Designing a minibinder for a bacterial DNA repair methyltransferase

A surface that mixes small greasy patches with charged side chains and exposed backbone poses an awkward problem: a binder has to cover the carbon without stranding polar groups away from water. This site on a bacterial methylated-DNA--protein-cysteine methyltransferase was such a surface, with prolines and leucines lying among acids and arginines across several loops and helices.

The target sequence: MTQTCYLEMPSPIGKLTLTCSDDGITGVHMDTGHFNLPAQARRGHPLLDQARRQLEEYFAGRRKEFELPLAAQGTEFQRRVWARLCDIPFGETASYGQVAARVGKPKASRAVGLANGANPIGIIVPCHRVIGADGKLTGYGGGTHRKQWLLDHESKVTGKPAKA

The starting design, a helical minibinder of 77 residues: SRQEALRRVIRRLERRIRRMERKKRRGEGSSPEFLFGLKNARNYLRVLRAYRNNIRNEEEFRAVMRMLERFIRRASQ

This is the structural model for those sequences.
Amino acid sequence: MTQTCYLEMPSPIGKLTLTCSDDGITGVHMDTGHFNLPAQARRGHPLLDQARRQLEEYFAGRRKEFELPLAAQGTEFQRRVWARLCDIPFGETASYGQVAARVGKPKASRAVGLANGANPIGIIVPCHRVIGADGKLTGYGGGTHRKQWLLDHESKVTGKPAKA
Amino acid sequence: SRQEALRRVIRRLERRIRRMERKKRRGEGSSPEFLFGLKNARNYLRVLRAYRNNIRNEEEFRAVMRMLERFIRRASQ
Repeated sequence: MTQTCYLEMPSPIGKLTLTCSDDGITGVHMDTGHFNLPAQARRGHPLLDQARRQLEEYFAGRRKEFELPLAAQGTEFQRRVWARLCDIPFGETASYGQVAARVGKPKASRAVGLANGANPIGIIVPCHRVIGADGKLTGYGGGTHRKQWLLDHESKVTGKPAKA
Repeated sequence: SRQEALRRVIRRLERRIRRMERKKRRGEGSSPEFLFGLKNARNYLRVLRAYRNNIRNEEEFRAVMRMLERFIRRASQ
């Protein structure tokens, strides 16, 4: 049986709820009213202490990459998409079509968009870095205002406009 | 002692990582899933090493050790 552990932290985009199992980080959830902790969740875990510290460094502009074990639950296709999102560098963006090509299914942009929106580990798995070919900010579970904030933050830290 | 127990778990994870690295060098570990798993194991090791100096009480330590041992067992195939 998998034990869920959690930790809450403040952030510039609102309260974040961090979750993990003994296999790694399973979620970074934004305060949207759509996430509920399991009844048996326990507060605290060394993985979460590290995730909070790294997120604090990210928001402060001191961290561009995360060094955390990840254990997002999902279909094989979803997990492949989420892994390719992690290849998008801080301060850069990719289109849904580019991600589709990177997972070996170049005609699957719509399915990539659905998988991107289903990402349970916000920020750390950078689904906010995937945008429409026209530059539109659709398909973000935390809302487009949070997506825009994260992109603007990364752009400020790098001193460059985000690229596709 | 807590340090000895944590050291044992770290050594088990280090051995697991070395096995995965050998598999990669032999060309037997090239799938995206395998490479993701190796990166995850390396990151877990970093967390364990950082945590070693931040343990606050025995109960928390033992709970964490049980969870980490399950991680290593499931990762080992």

Every structure and outcome here was computed by predicting the complex and assessing its interface, and none was measured. Each trial mutated the parent sequence, meaning the best design up to that point, and was compared with it. Mutations always refer to the binder, and target residues are identified as such.

1. N40Q+Y44M changed two residues on helix 2. N40 lay against target P69 and L70 and hydrogen-bonded to the latter's backbone, while Y44 touched target P69 and bonded to the backbone of target D22. The pair was expected to help and was carried forward. Q40 kept the same contacts, and M44 stayed on the proline without the hydrogen bond. Binder F36 left target L70, but helix 3 gained contacts with target P46 and D22. The binder may have settled more closely, though neither mutation could be credited alone.

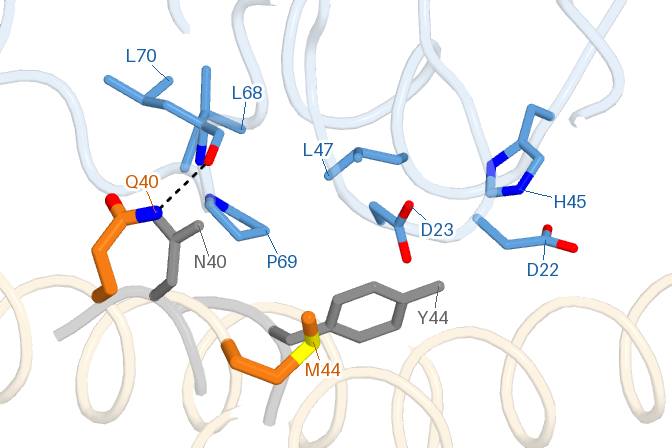
N40Q+Y44M near target D22, P69 and L70, with old side chains in gray, new ones in orange and target residues in blue. Dashes in these pictures mark polar contacts in a single prediction; the text follows the consensus of the predictions, so the two can differ.

2. N43D+A63Y altered N43 on helix 2, which rested on target E67, L68 and P69 and hydrogen-bonded to the leucine's backbone, and A63 on helix 3, which touched target P46. This was expected to hurt. D43 lost the hydrogen bond and the proline contact, while Y63 reached target C5 and H45 as well. Aspartate lacks asparagine's donor group and brought negative charge beside target E67, a plausible cost, although the tyrosine's bulk may also have mattered.

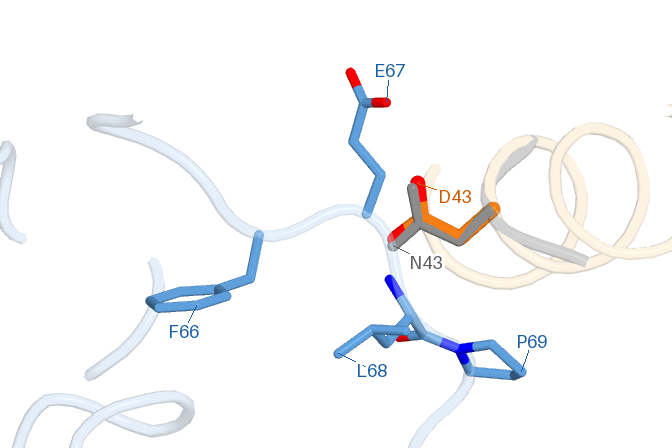
N43D beside target F66, E67, L68 and P69.

3. N43L changed that asparagine alone, replacing the amide bonded to the backbone of target L68. It was expected to hurt badly, and the binder could no longer be placed with confidence. Leucine is similar in size but nonpolar, so both substitutions suggested that this position needed a hydrogen bond donor.

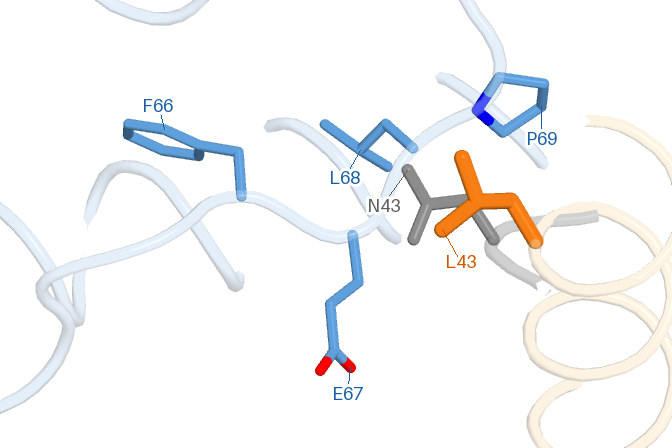
N43L against the target segment from F66 to P69.

4. R46H replaced a helix 2 arginine that formed a salt bridge with target E67. Histidine was expected to help, and it entered the parent sequence. It still touched the glutamate, but without the salt bridge, so the contacts did not explain the gain.

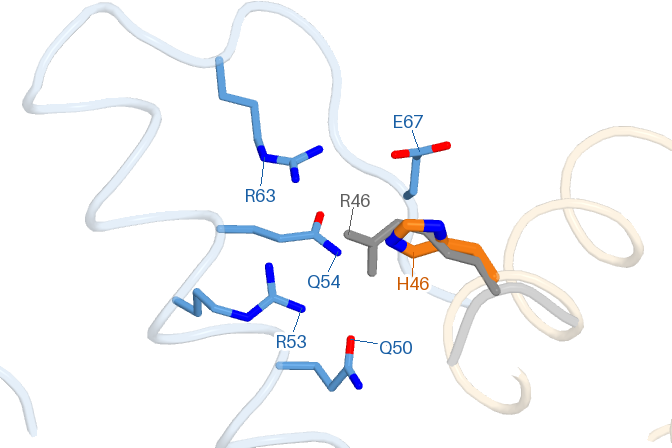
R46H with target Q50, Q54 and E67.

5. Q40R+R66G exchanged the glutamine bonded to the backbone of target L70 and a helix 3 arginine paired with target D22. Together they were expected to hurt severely, and no reliable binding arrangement emerged. Arginine may have fitted the backbone site poorly, while glycine removed a salt-bridging side chain and could have loosened the helix.

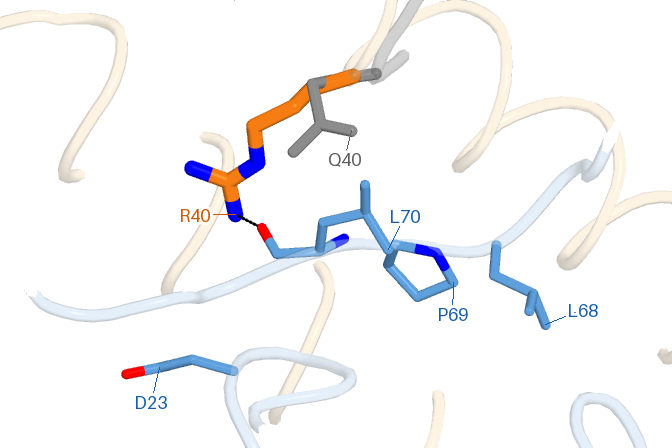
Q40R near target L68, P69 and L70.

6. E33D+F36W+H46R ran along helix 2, where E33 grazed target R80, F36 touched target A83 and H46 met target E67. The combination was expected to hurt. D33 and R46 each formed a salt bridge with those partners, and W36 spread onto target L70 and C86, but binder Q40 lost its packing against that leucine. The larger ring may have crowded the glutamine, offsetting the added contacts.

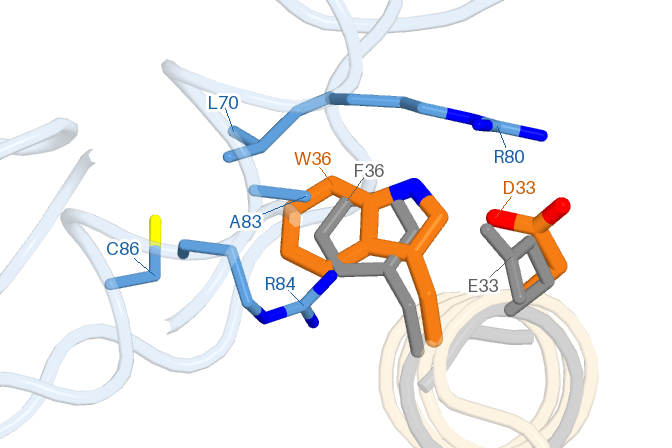
E33D+F36W with target L70, R80, A83 and C86.

7. E60Q neutralized a helix 3 glutamate that only brushed target P46. It was expected to make little difference, and the parent sequence stayed. Q60 rested more fully on the proline, but neither that contact nor the charge seemed to count for much.

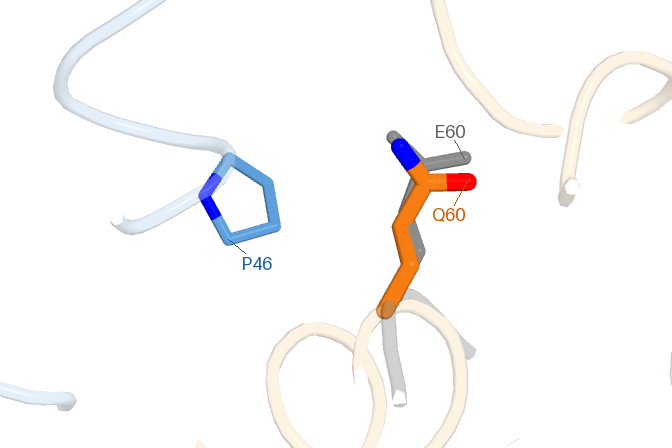
E60Q next to target P46.

8. F36M+R74Y replaced the ring touching target A83 and a helix 3 arginine salt-bridged to target D23. These mutations were expected to hurt a great deal. M36 still reached the alanine, whereas Y74 made no lasting contact with the target. Losing the charge pair was the likelier cause, though it was not tested alone.

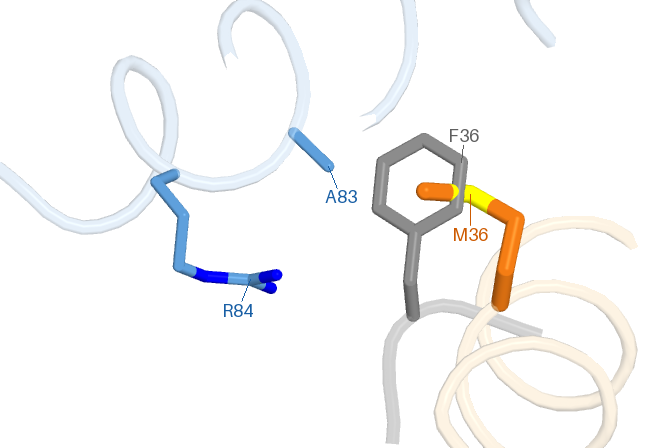
F36M beside target A83 and R84.

9. R52E+E59R reversed two charges. R52 on helix 2 had no consistent target contact, and E59 on helix 3 formed a salt bridge with target R42. The swap was expected to help, and both mutations were kept. E52 remained out of contact, while R59 now put a positive charge near the target arginine. These contacts offered no explanation, though a change in the binder's internal charge balance was possible.

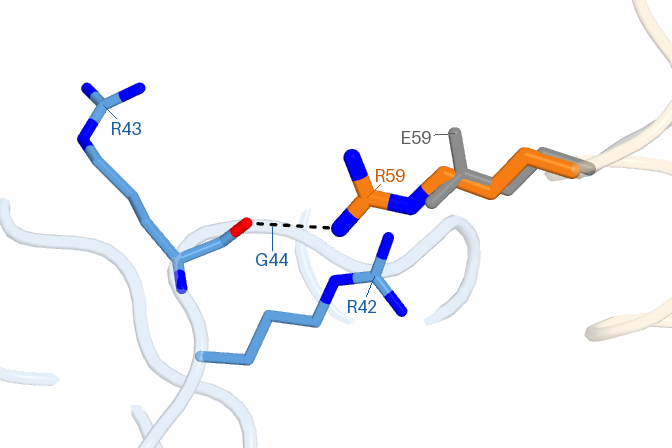
E59R near target R42, R43 and G44.

10. Q40N+H46K shortened the amide on target L70 and replaced the histidine on target E67. In this background, the pair was expected to hurt. N40 kept the backbone hydrogen bond but leaned on target P69 instead of the leucine, K46 formed a salt bridge with the glutamate, and binder F36 left target A83. The shorter amide may have shifted helix 2, but the lysine's share was unknown.

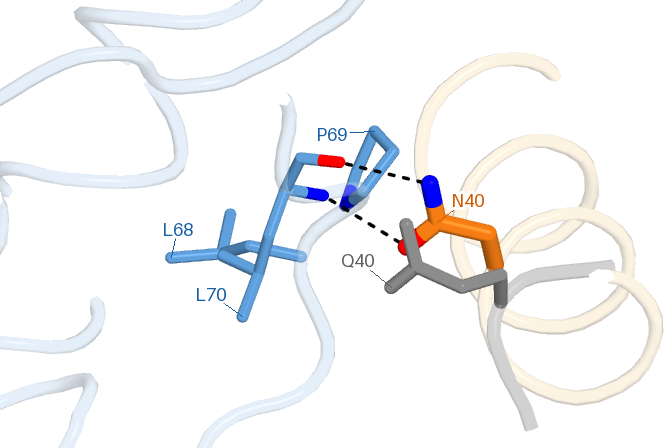
Q40N alongside target L68, P69 and L70.

11. H46R+Y51W+R66K involved H46 on target E67, R66 paired with target D22, and Y51 on helix 2, which touched target P46 and hydrogen-bonded to its backbone. The set was expected to hurt. R46 gained a salt bridge and K66 preserved one. W51 covered target P46, L47 and Q50 without the hydrogen bond, and binder A63 lost contact with the proline. Extra ring area may have been a poor trade for tyrosine's hydroxyl.

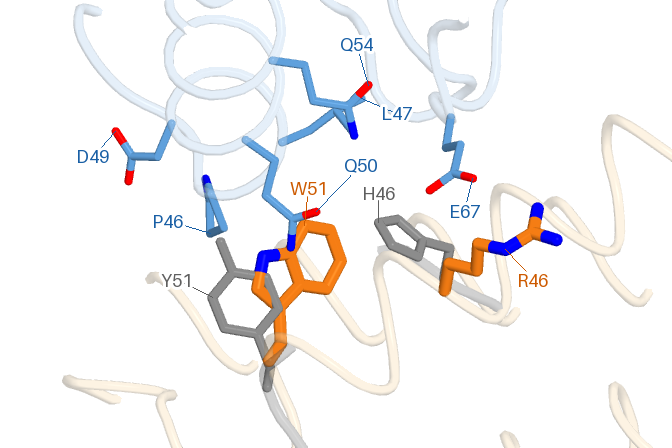
H46R+Y51W with target P46, L47, Q50 and E67.

12. R59E returned glutamate to the position where arginine sat near target R42. It was expected neither to help nor to hurt appreciably, so R59 stayed. E59 made only glancing contact with the target arginine. Since either charge served here, the gain in trial 9 probably owed more to R52E, away from the interface.

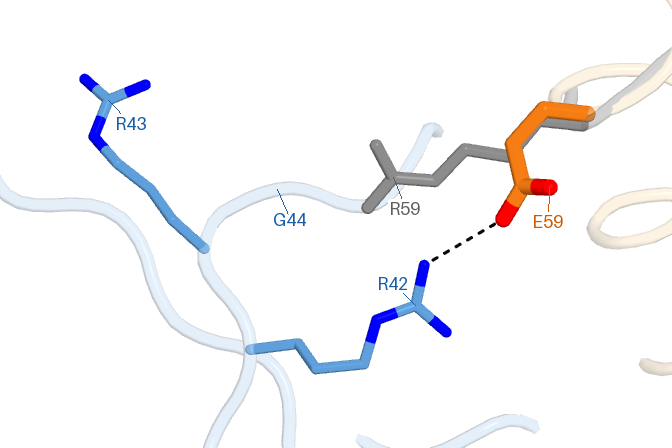
R59E beside target R42, R43 and G44.

13. H46R+E60Q+L68G changed H46 on target E67, E60 on target P46, and binder L68, a helix 3 residue with no stable target contact. The three were expected to help and became part of the parent sequence. R46 restored its salt bridge, Q60 stayed on the proline, and G68 remained out of contact. Binder Q40 and V47 gained packing on target P69, and Y51 hydrogen-bonded to target Q50. Removing the leucine may have let the helices adjust, since arginine at binder position 46 had earlier fared worse than histidine.

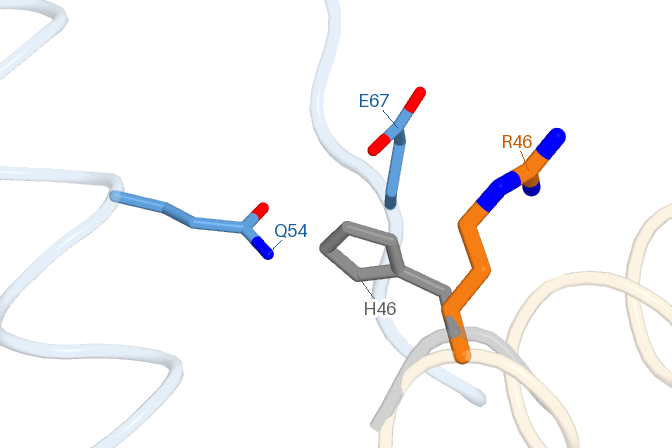
H46R with target Q54 and E67.

14. Q40V+R66K replaced the glutamine that covered target P69 and L70 and bonded to the latter's backbone, along with the arginine paired with target D22. The change was expected to hurt greatly, leaving no dependable model of the complex. Lysine had kept the salt bridge in trial 11, so suspicion fell on valine, whose short, branched side chain cannot hydrogen-bond.

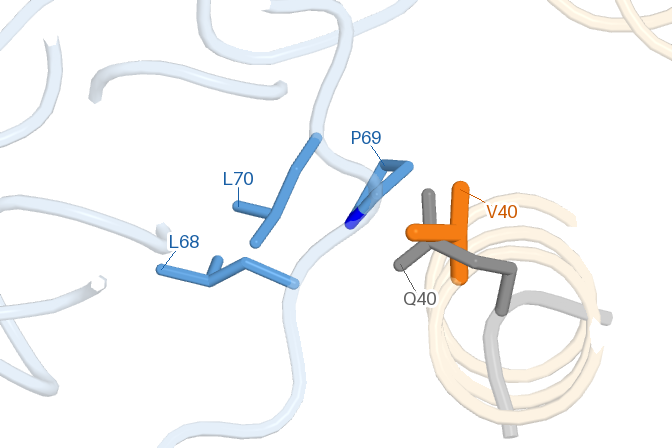
Q40V next to target L68, P69 and L70.

15. M44I+M67E altered two methionines: M44 on target P69, and M67, which reached from helix 3 to target D22, H45 and L47. This pairing was expected to hurt sharply, and the binder's position became uncertain. A glutamate between an aspartate and a leucine would plausibly suffer both repulsion and loss of water, while isoleucine may have lacked methionine's reach.

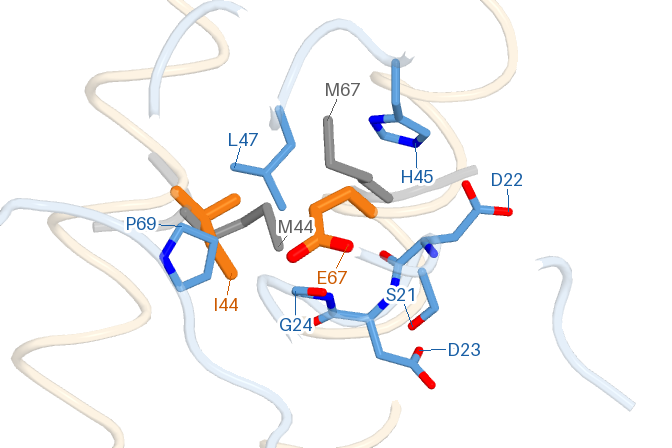
M44I+M67E laid onto the parent's pose, with target D22, H45, L47 and P69.

16. P32Q+M67F changed a helix 2 proline that skimmed target R84 and the methionine against target D22, H45 and L47. These were expected to hurt. Q32 met the arginine and bonded to the backbone of target R102, and F67 added target P46. However, binder R59, Q60 and A63 lost contacts with target G44, P46 and H45, respectively. The rigid ring may have propped helix 3 away from that stretch.

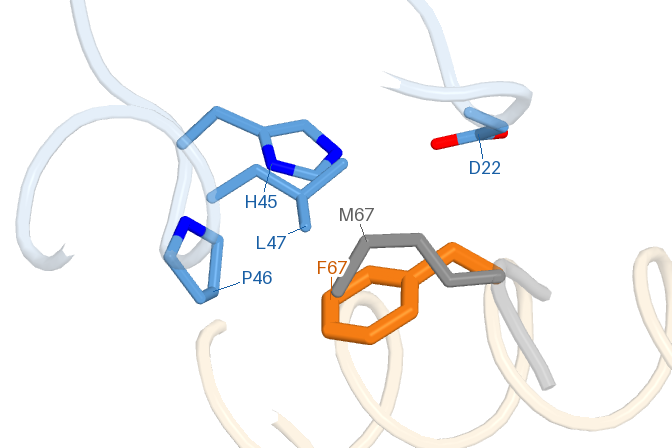
M67F among target D22, H45, P46 and L47.

17. M44L+M67K again replaced the methionine on target P69 and the one on target D22, H45 and L47. The mutations were expected to hurt heavily, and the prediction settled on no trustworthy placement. With both charges faring badly at binder position 67, burying a charge seemed a better explanation than repulsion alone, although both variants had also lost M44.

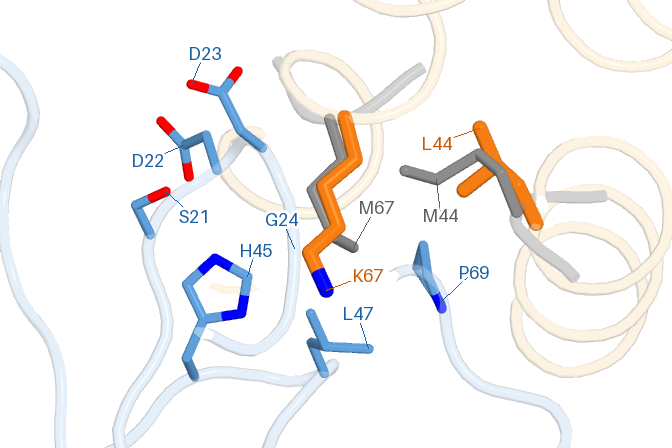
M44L+M67K overlaid on the parent's pose, with target D22, H45, L47 and P69.

18. Q60E put an acid in place of the glutamine resting on target P46. It was expected to leave things much as they were, and the parent sequence was retained. E60 still touched the proline but sat near the like charge of target D49, and binder Y51 lost its contacts with target Q50. As in trial 7, either residue served, which pointed to H46R, L68G or their combination for the gain in trial 13.

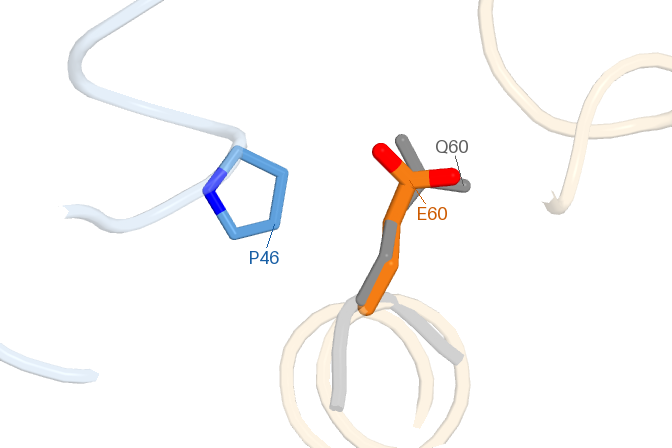
Q60E beside target P46.

The best design overall came from trial 13 and differed from the start by N40Q+Y44M+R52E+E59R+E60Q+L68G, with binder position 46 back at arginine. Together these mutations were expected to help greatly, and the interface was predicted with confidence.

The final sequence: SRQEALRRVIRRLERRIRRMERKKRRGEGSSPEFLFGLKQARNMLRVLRAYENNIRNERQFRAVMRMGERFIRRASQ

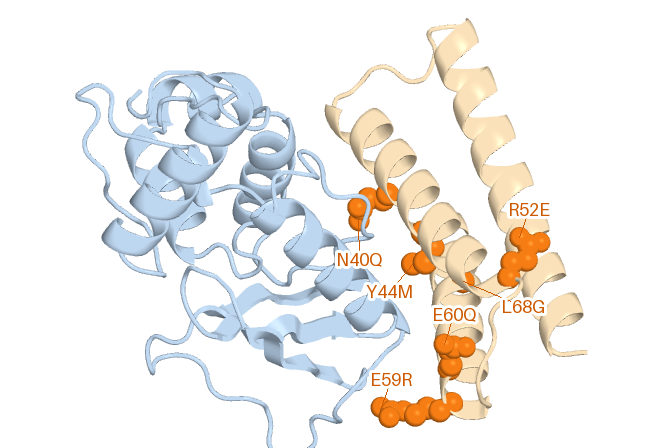
The whole final complex, with the target in pale blue, the binder in pale orange and side chains that differ from the start as orange spheres.

Against this target, the predictions favored two amides on helix 2, Q40 and N43, hydrogen-bonded to the backbone of target L70 and L68. Around them, binder M44 and V47 covered target P69, F36 met target A83, and Y51 offered both a ring and a hydroxyl to target P46. On helix 3, they favored compact A63 and V64 over that proline, flexible, uncharged M67 against target H45 and L47, and the positive charges of R66, R70 and R74 facing target D22 and D23. Binder positions 59 and 60 tolerated the charge changes tried, and the choice of histidine or arginine at 46 appeared to depend on context.

The clearest thing to avoid was losing the amide at binder position 43. On the less direct evidence of combined mutations, the predictions also disfavored a non-amide at 40, a charge at 67 together with loss of M44, removal of the positive charge at 66 or 74, and bulkier aromatics at 36, 51, 63 or 67. Matching the target's backbone and its paired aspartates seemed to matter more for predicted binding than adding contacts.